# A nanobody against a cold shock domain protein

Target, a cold shock domain-containing protein from Bacteria candidate phyla: MIGSIKRLTDKGFGFIGVEGEEKDLFFHSSALVGVAFDELREGDAVSFETEDSDKGPRATNVQLASDDQSADADEDVA

Starting nanobody: QVQLVESVGGLVQPGDSLRLSCAASGPRVGSYNRAWFRQVPGKEREFVSHISFTGRTYYADSVEGRFTISRDSAKRTVYLQMNTLAPEDTAAYYCAAKRGFPPNYQDPNEYDSWGQGTLVTVSS

Folding the sequences together gives this model.
């Protein structure tokens, strides 16, 4: 699934918004793959999976969107 | 924010086609929603088309079926293919971008980056 970072807290967790969904999806920094929590910004496109938890659904395997979207402007694709 | 550069527009005849492009540069281009607006002097900017960062497309009723928005992520470029052009399509066309989740894609005030504008003239 693809979503956008809607909120980041100073407590090491945040929320992902998905187009067409009313509720944002929780993620903990431990779910990040290939990116540090302090490198994320609100508005970043991310790919993720969902899982159920005792506190409701949350995102897992959260990473910056694929290289095809070129999220970093300085990235040299050559 | 990103910088947006539109292709040169043109002068065409009714029924002609024209393709505009909008190249983006800057950080995290793939996180931006992209859109086209147009403006006739003395009027407000009019929504034309939108492509979300996920690839979902939206069109104004006046252009649906004639215009197609698309994206080439490798070139960081969004296109507007305009077919069956008519004199009422004459306007300055602007590309726009907004990072993150765009709740009101039809509202020009939602966008934080804009191109310089390019003139498309369809002769009468």
């Amino acid at each position: 699934m693809i979503g956008s970072i809607k909120r980041l807290t100073d407590k090491g967790f945040g929320f992902i918004g998905v187009e067409g969904e009313e509720k944002d999806l929780f993620f903990h920094s431990s779910a990040l793959v290939g990116v540090a929590f302090d490198e994320l910004r609100e508005g970043d496109a991310v790919s993720f999976e969902t899982e159920d938890s005792d506190k409701g659904p949350r995102a897992t395997n959260v990473q910056l969107a694929s290289d095809d979207q070129s999220a970093d402007a300085d990235e040299d694709v050559a | 924010q990103v910088q947006l550069v539109e292709s040169v527009g043109g002068l065409v005849q009714p029924g002609d086609s024209l393709r505009l492009s909008c190249a983006a540069s800057g950080p995290r281009v793939g996180s931006y929603n992209r859109a086209w607006f147009r403006q006739v002097p003395g009027k407000e900017r009019e929504f034309v088309s939108h492509i979300s960062f996920t690839g979902r497309t939206y069109y104004a009723d006046s252009v649906e079926g004639r215009f197609t928005i698309s994206r080439d992520s490798a070139k960081r470029t969004v296109y507007l293919q305009m077919n069956t052009l008519a004199p009422e399509d004459t306007a300055a066309y602007y590309c726009a971008a907004k990072r993150g989740f765009p709740p009101n894609y039809q509202d020009p005030n939602e966008y934080d980056s804009w191109g310089q504008g390019t003139l498309v003239t369809v002769s009468s």

The site combined a strand surface (target I2, G3, S4 and A45) with the acidic target residues E19 and D44. The nanobody's CDR1 lay against D44 and A45, CDR2 covered I2 and hydrogen-bonded to E19, and CDR3 reached both acids. Numbering is sequential along each chain and follows no antibody scheme. All structures and effects on binding are computational estimates, untested by experiment.

## The strands and their flanking loops

The first variant combined V to I at position 29 in CDR1 with R to K at position 99 and F to K at position 101 in CDR3. It ranked lower than the start and could not be placed reliably. Binder V29 had no steady contact, whereas R99 had formed a salt bridge with target D44 and F101 had covered target K6 and G17 through E19. A lysine near K6 may have been a poor substitute for that ring.

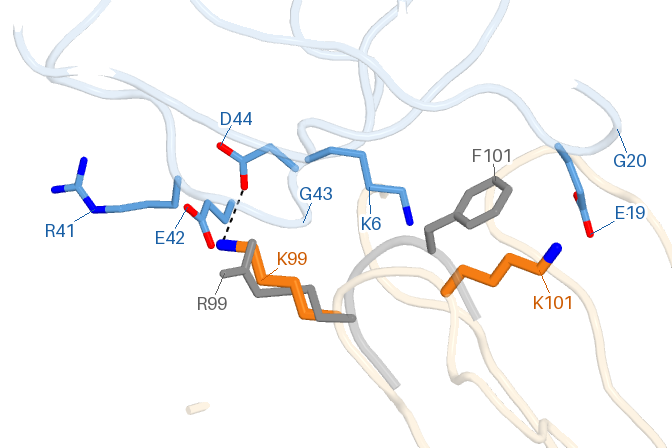
R to K at position 99 and F to K at position 101 near target K6, E19 and D44, with old side chains gray, new ones orange and target residues blue. Dashes in these pictures mark polar contacts in a single prediction; the description keeps to bonds found in a majority of the models.

Replacing G with L at position 30 in CDR1 and F with L at position 53 in CDR2 improved predicted binding, giving a new running best. Binder L30 reached target A65 and S66, while L53 only grazed the strand surface that phenylalanine had covered. The nanobody shifted, and its F101 traded target K6 for G3. Either leucine could have been responsible.

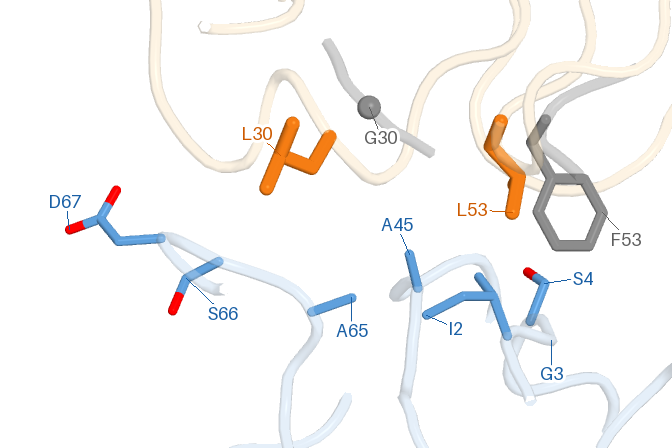
F to L at position 53 and G to L at position 30, with target I2, A45, A65 and S66.

Next came S to G at position 52, L to F at position 53 and G to L at position 55 in CDR2, plus G to H at position 100 in CDR3. The variant ranked far worse, with no dependable binding mode. It removed the binder hydroxyl that bonded to target E19, and put bulk at position 100, where glycine had skimmed target S4 and G43.

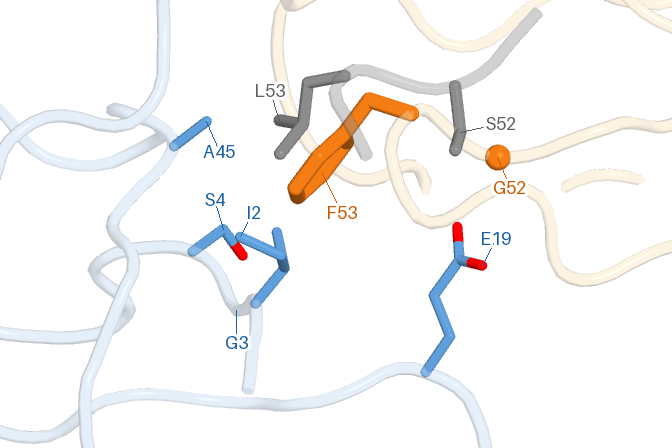
L to F at position 53 and S to G at position 52, with target I2, S4, E19 and A45.

The pair I to V at position 51 in CDR2 and G to A at position 100 came out far behind in the prediction, its placement uncertain. Binder I51 had no steady target contact. Even a methyl group at position 100 may have crowded target S4 and G43 or restricted the loop, although valine could also have altered the support beneath CDR2.

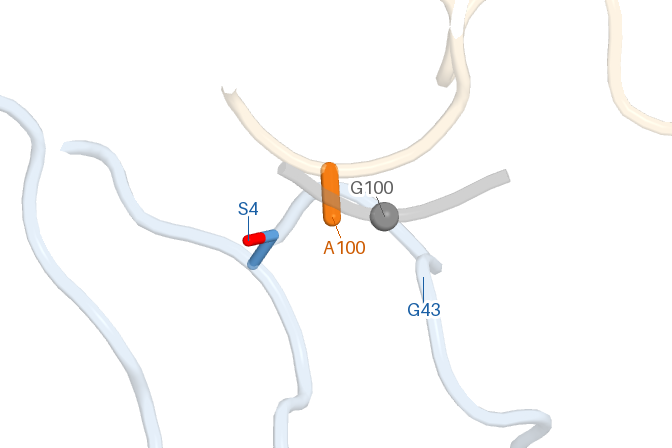
G to A at position 100, with target S4 and G43.

With L to F at position 30 and P to L at position 102 in CDR3, predicted binding was reduced and the complex was poorly defined. Binder L30 had rested against target A65 and S66, where a rigid ring might fit less well. P102 had no steady contact but may have shaped the loop carrying F101.

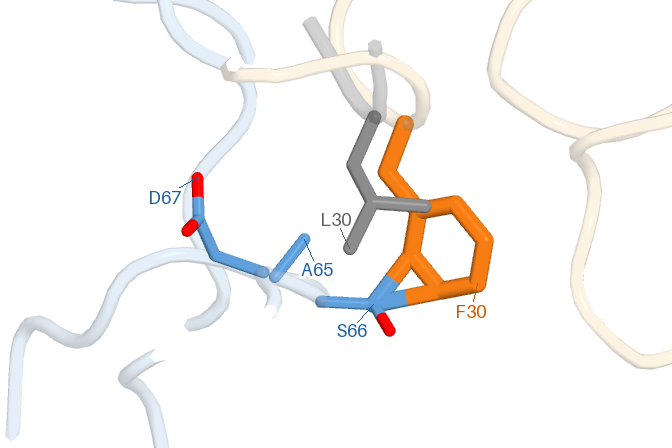
L to F at position 30, with target A65, S66 and D67.

## Around target D44 and E19

A variant with L to G at position 30, R to K at position 99 and Y to R at position 105 in CDR3 ranked higher and became the running best. In a shifted pose, binder K99 formed a salt bridge with target D44, which arginine had lacked in the preceding best. The backbone of binder G30 hydrogen-bonded to target D68, and binder R28 settled against target D44. R105 made no steady contact, though its charge may have suited this acidic protein.

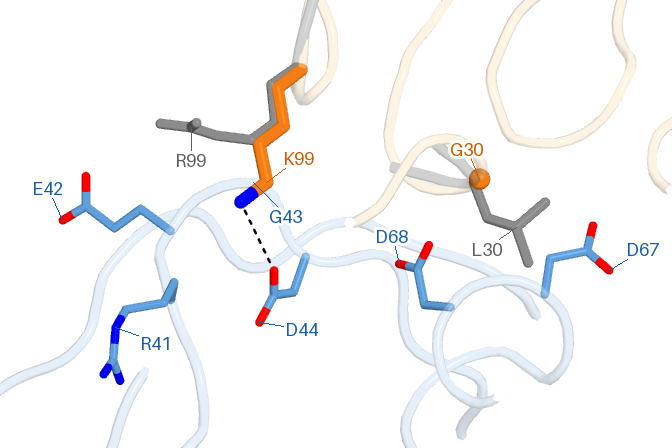
R to K at position 99 and L to G at position 30 near target G43, D44 and D68, with the old binder laid onto the new pose.

Changing T to S at position 54 in CDR2 and F to N at position 101 was computed to be very unfavorable and left the pose unresolved. Binder T54 had touched target I2 and bonded to E19, while F101 had spanned target G3, S4 and G17 through E19. Both replacements removed nonpolar surface, a plausible cause.

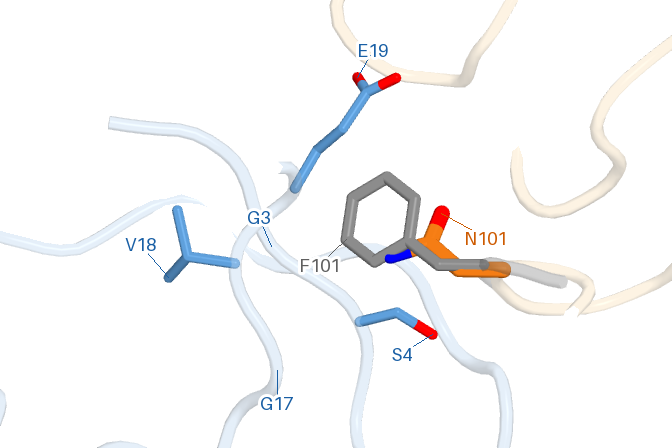
F to N at position 101, with target G3, S4, G17, V18 and E19.

Reverting L to F at position 53 and K to R at position 99 ranked far lower, without a trustworthy pose. Binder L53 had lightly touched the target strands, and K99 had paired with target D44. Both larger residues had made contacts in the starting design, so simple crowding did not explain the result.

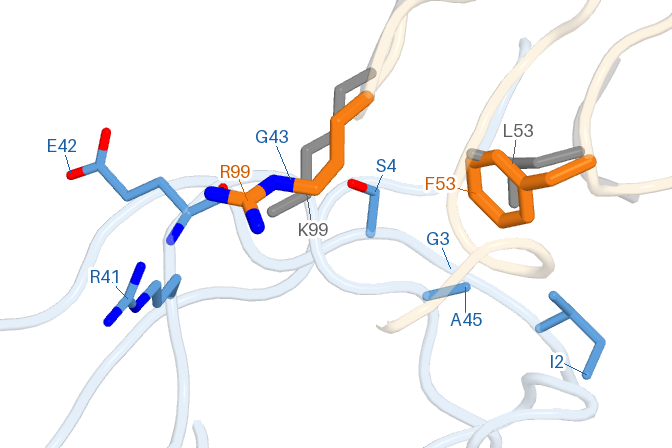
K to R at position 99 and L to F at position 53, with target I2, S4, G43 and A45.

Y to P at position 58 in CDR2, together with F to W at position 101, reduced predicted binding. Binder W101 kept the ring's contacts and added a hydrogen bond to the backbone of target G17, and the shifted pose let binder R105 pair with target E19. Proline, however, lost tyrosine's hydrogen bond to E19 and may have distorted the binder's backbone, perhaps outweighing those gains.

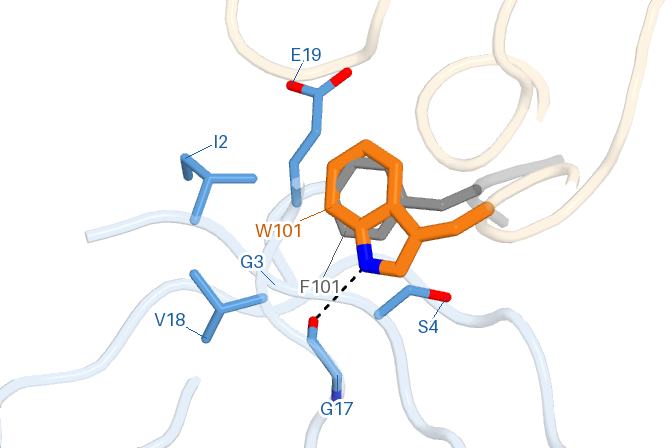
F to W at position 101, with target G3, S4, G17, V18 and E19.

Another variant carried S to R at position 31 in CDR1, S to P at position 52, R to M at position 56 in CDR2 and G to T at position 100. It ranked far worse and found no reliable placement. Binder S31 had bonded to target A45 and D68, S52 and R56 had met target E19, and G100 had lain close to target S4. Added bulk and lost polar partners were both possible causes.

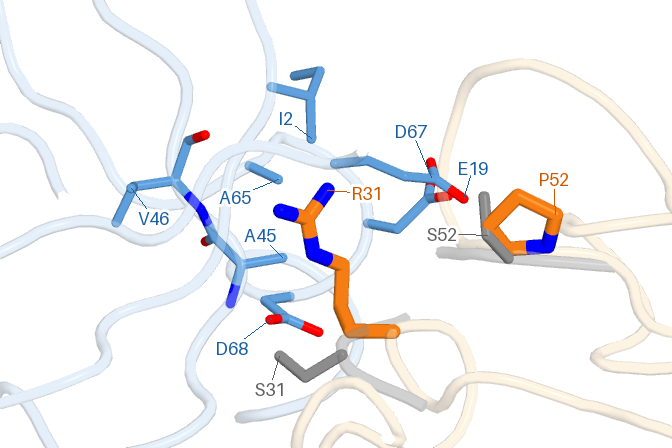
S to R at position 31 and S to P at position 52 near target E19, A45 and D68, with the variant laid onto the earlier design's pose.

## CDR1 and the acidic tail

P to R at position 27 and S to D at position 31 in CDR1 were combined with P to S at position 103 and Q to D at position 106 in CDR3. This variant came out ahead in the prediction and was carried forward. Binder R27 brushed target D67, and D31 kept the hydrogen bond to the backbone of target A45 despite lying near the like-charged D44. The pose shifted, binder R28 left target D44, and neither CDR3 replacement made steady contact. The contacts offered no clear reason for the gain.

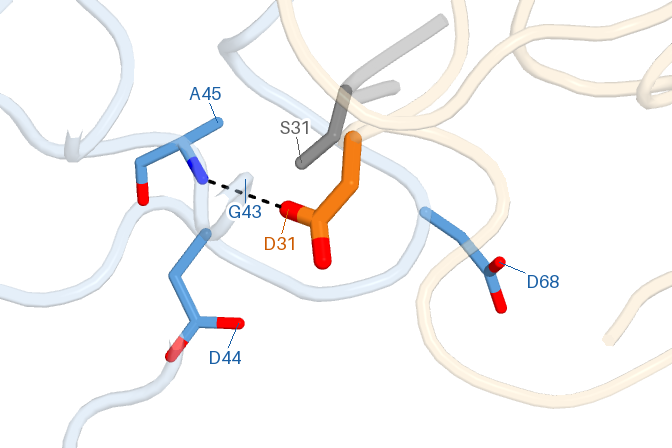
S to D at position 31, with target G43, D44, A45 and D68.

Predicted binding was greatly reduced by R to K at position 28 in CDR1, D to R at position 31, L to M at position 53 and Y to F at position 58. No pose was well supported. Binder R28 had lain against target D67 and L53 had grazed the strands. Arginine at position 31 may have been too long for the spot beside target A45, and F58 lacked the hydroxyl that bonded to target E19.

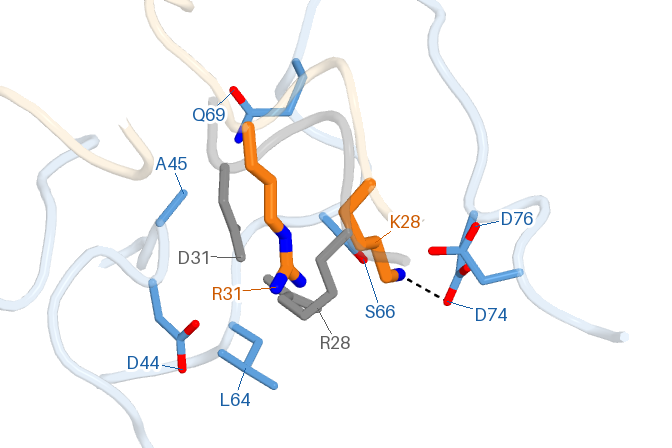
R to K at position 28 and D to R at position 31, with target D44, A45, L64 and S66.

A variant with R to N at position 27, R to H at position 28, G to H at position 30 and K to D at position 99 ranked far lower, its position on the target unclear. It removed the binder's positive charges near target D67, added bulk near target A45 and A71, and replaced the partner of target D44 with an acid likely to repel it.

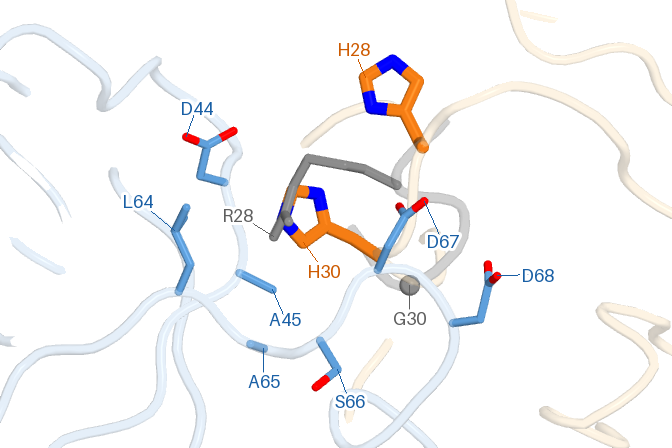
R to H at position 28 and G to H at position 30 near target A45, D67 and D68, with the variant laid onto the earlier design's pose.

G to S at position 26 in CDR1, R to P at position 28, D to G at position 31 and F to D at position 101 together came out far behind in the prediction, with no credible pose. Binder G26 had no steady contact, but R28 had touched target D67 and D31 had touched target D44. An acid at position 101 would probably have been repelled by target E19.

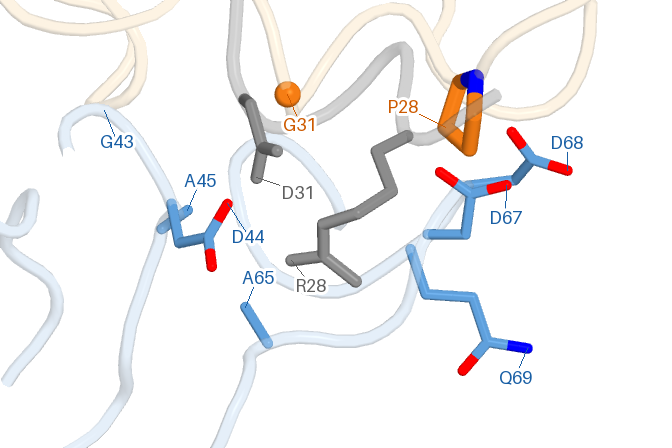
R to P at position 28 and D to G at position 31 near target D44, A45 and D67, with the variant laid onto the earlier design's pose.

## CDR3 between the two acids

The combination of D to S at position 31, L to F at position 53, K to R at position 99 and F to Y at position 101 ranked far worse. Yet binder S31 relieved a like-charge pairing, F53 covered the strands, and Y101 bonded to the backbone of target G17 and E19. Binder R99 kept the salt bridge to target D44 but approached the positive target R41. In the shifted pose, binder R56 gained a salt bridge to target E19 while S52 and T54 lost their hydrogen bonds to it, possibly a poor exchange.

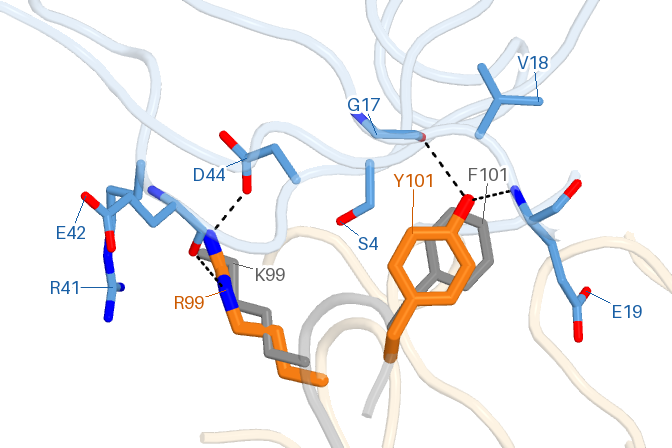
F to Y at position 101 and K to R at position 99, with target G17, E19, R41 and D44.

R to K at position 28, K to R at position 99 and F to Q at position 101 were computed to be strongly unfavorable, and the binding mode was uncertain. The binder kept its positive charges at the positions facing target D67 and D44, so losing the ring over target G17 through E19 was a plausible, though unisolated, cause.

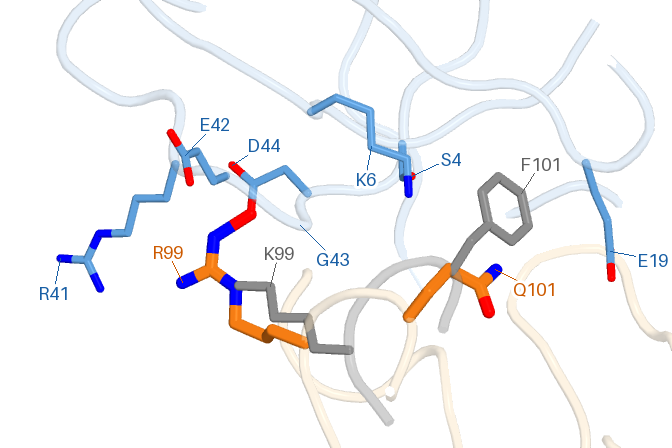
K to R at position 99 and F to Q at position 101, with target S4, E19, R41 and D44.

## What the predictions favor

The best design overall ranked far higher than the start and had a confidently modeled interface. It carried R27, D31, L53, K99, S103, R105 and D106, none of them tested as a lone replacement.

Final nanobody: QVQLVESVGGLVQPGDSLRLSCAASGRRVGDYNRAWFRQVPGKEREFVSHISLTGRTYYADSVEGRFTISRDSAKRTVYLQMNTLAPEDTAAYYCAAKKGFPSNRDDPNEYDSWGQGTLVTVSS

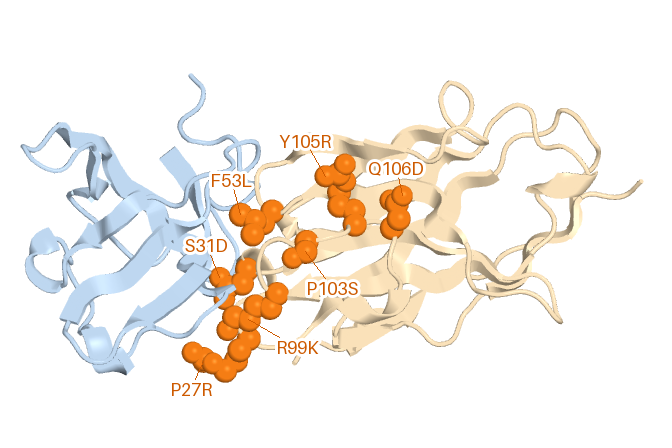
The whole final complex, with the target pale blue, the binder pale orange and side chains that differ from the start as orange spheres.

The predictions favored surrounding target E19 with hydroxyls from binder S52, T54 and Y58, with R56 alongside. They favored phenylalanine at binder position 101 over target G3, S4 and G17 through E19, next to glycine at position 100. Lysine at position 99, paired with target D44, went best with leucine at position 53 resting lightly on the strands. In CDR1, arginine at position 28 met target D67, and a short polar residue at position 31 held the backbone of target A45.

The changes to avoid, all inferred from combined replacements, were charged or amide side chains at binder position 101, any side chain at position 100, an acid at position 99, arginine at position 31 and loss of the hydrogen bonds to target E19. New contacts elsewhere did not make up for losing those bonds in the models.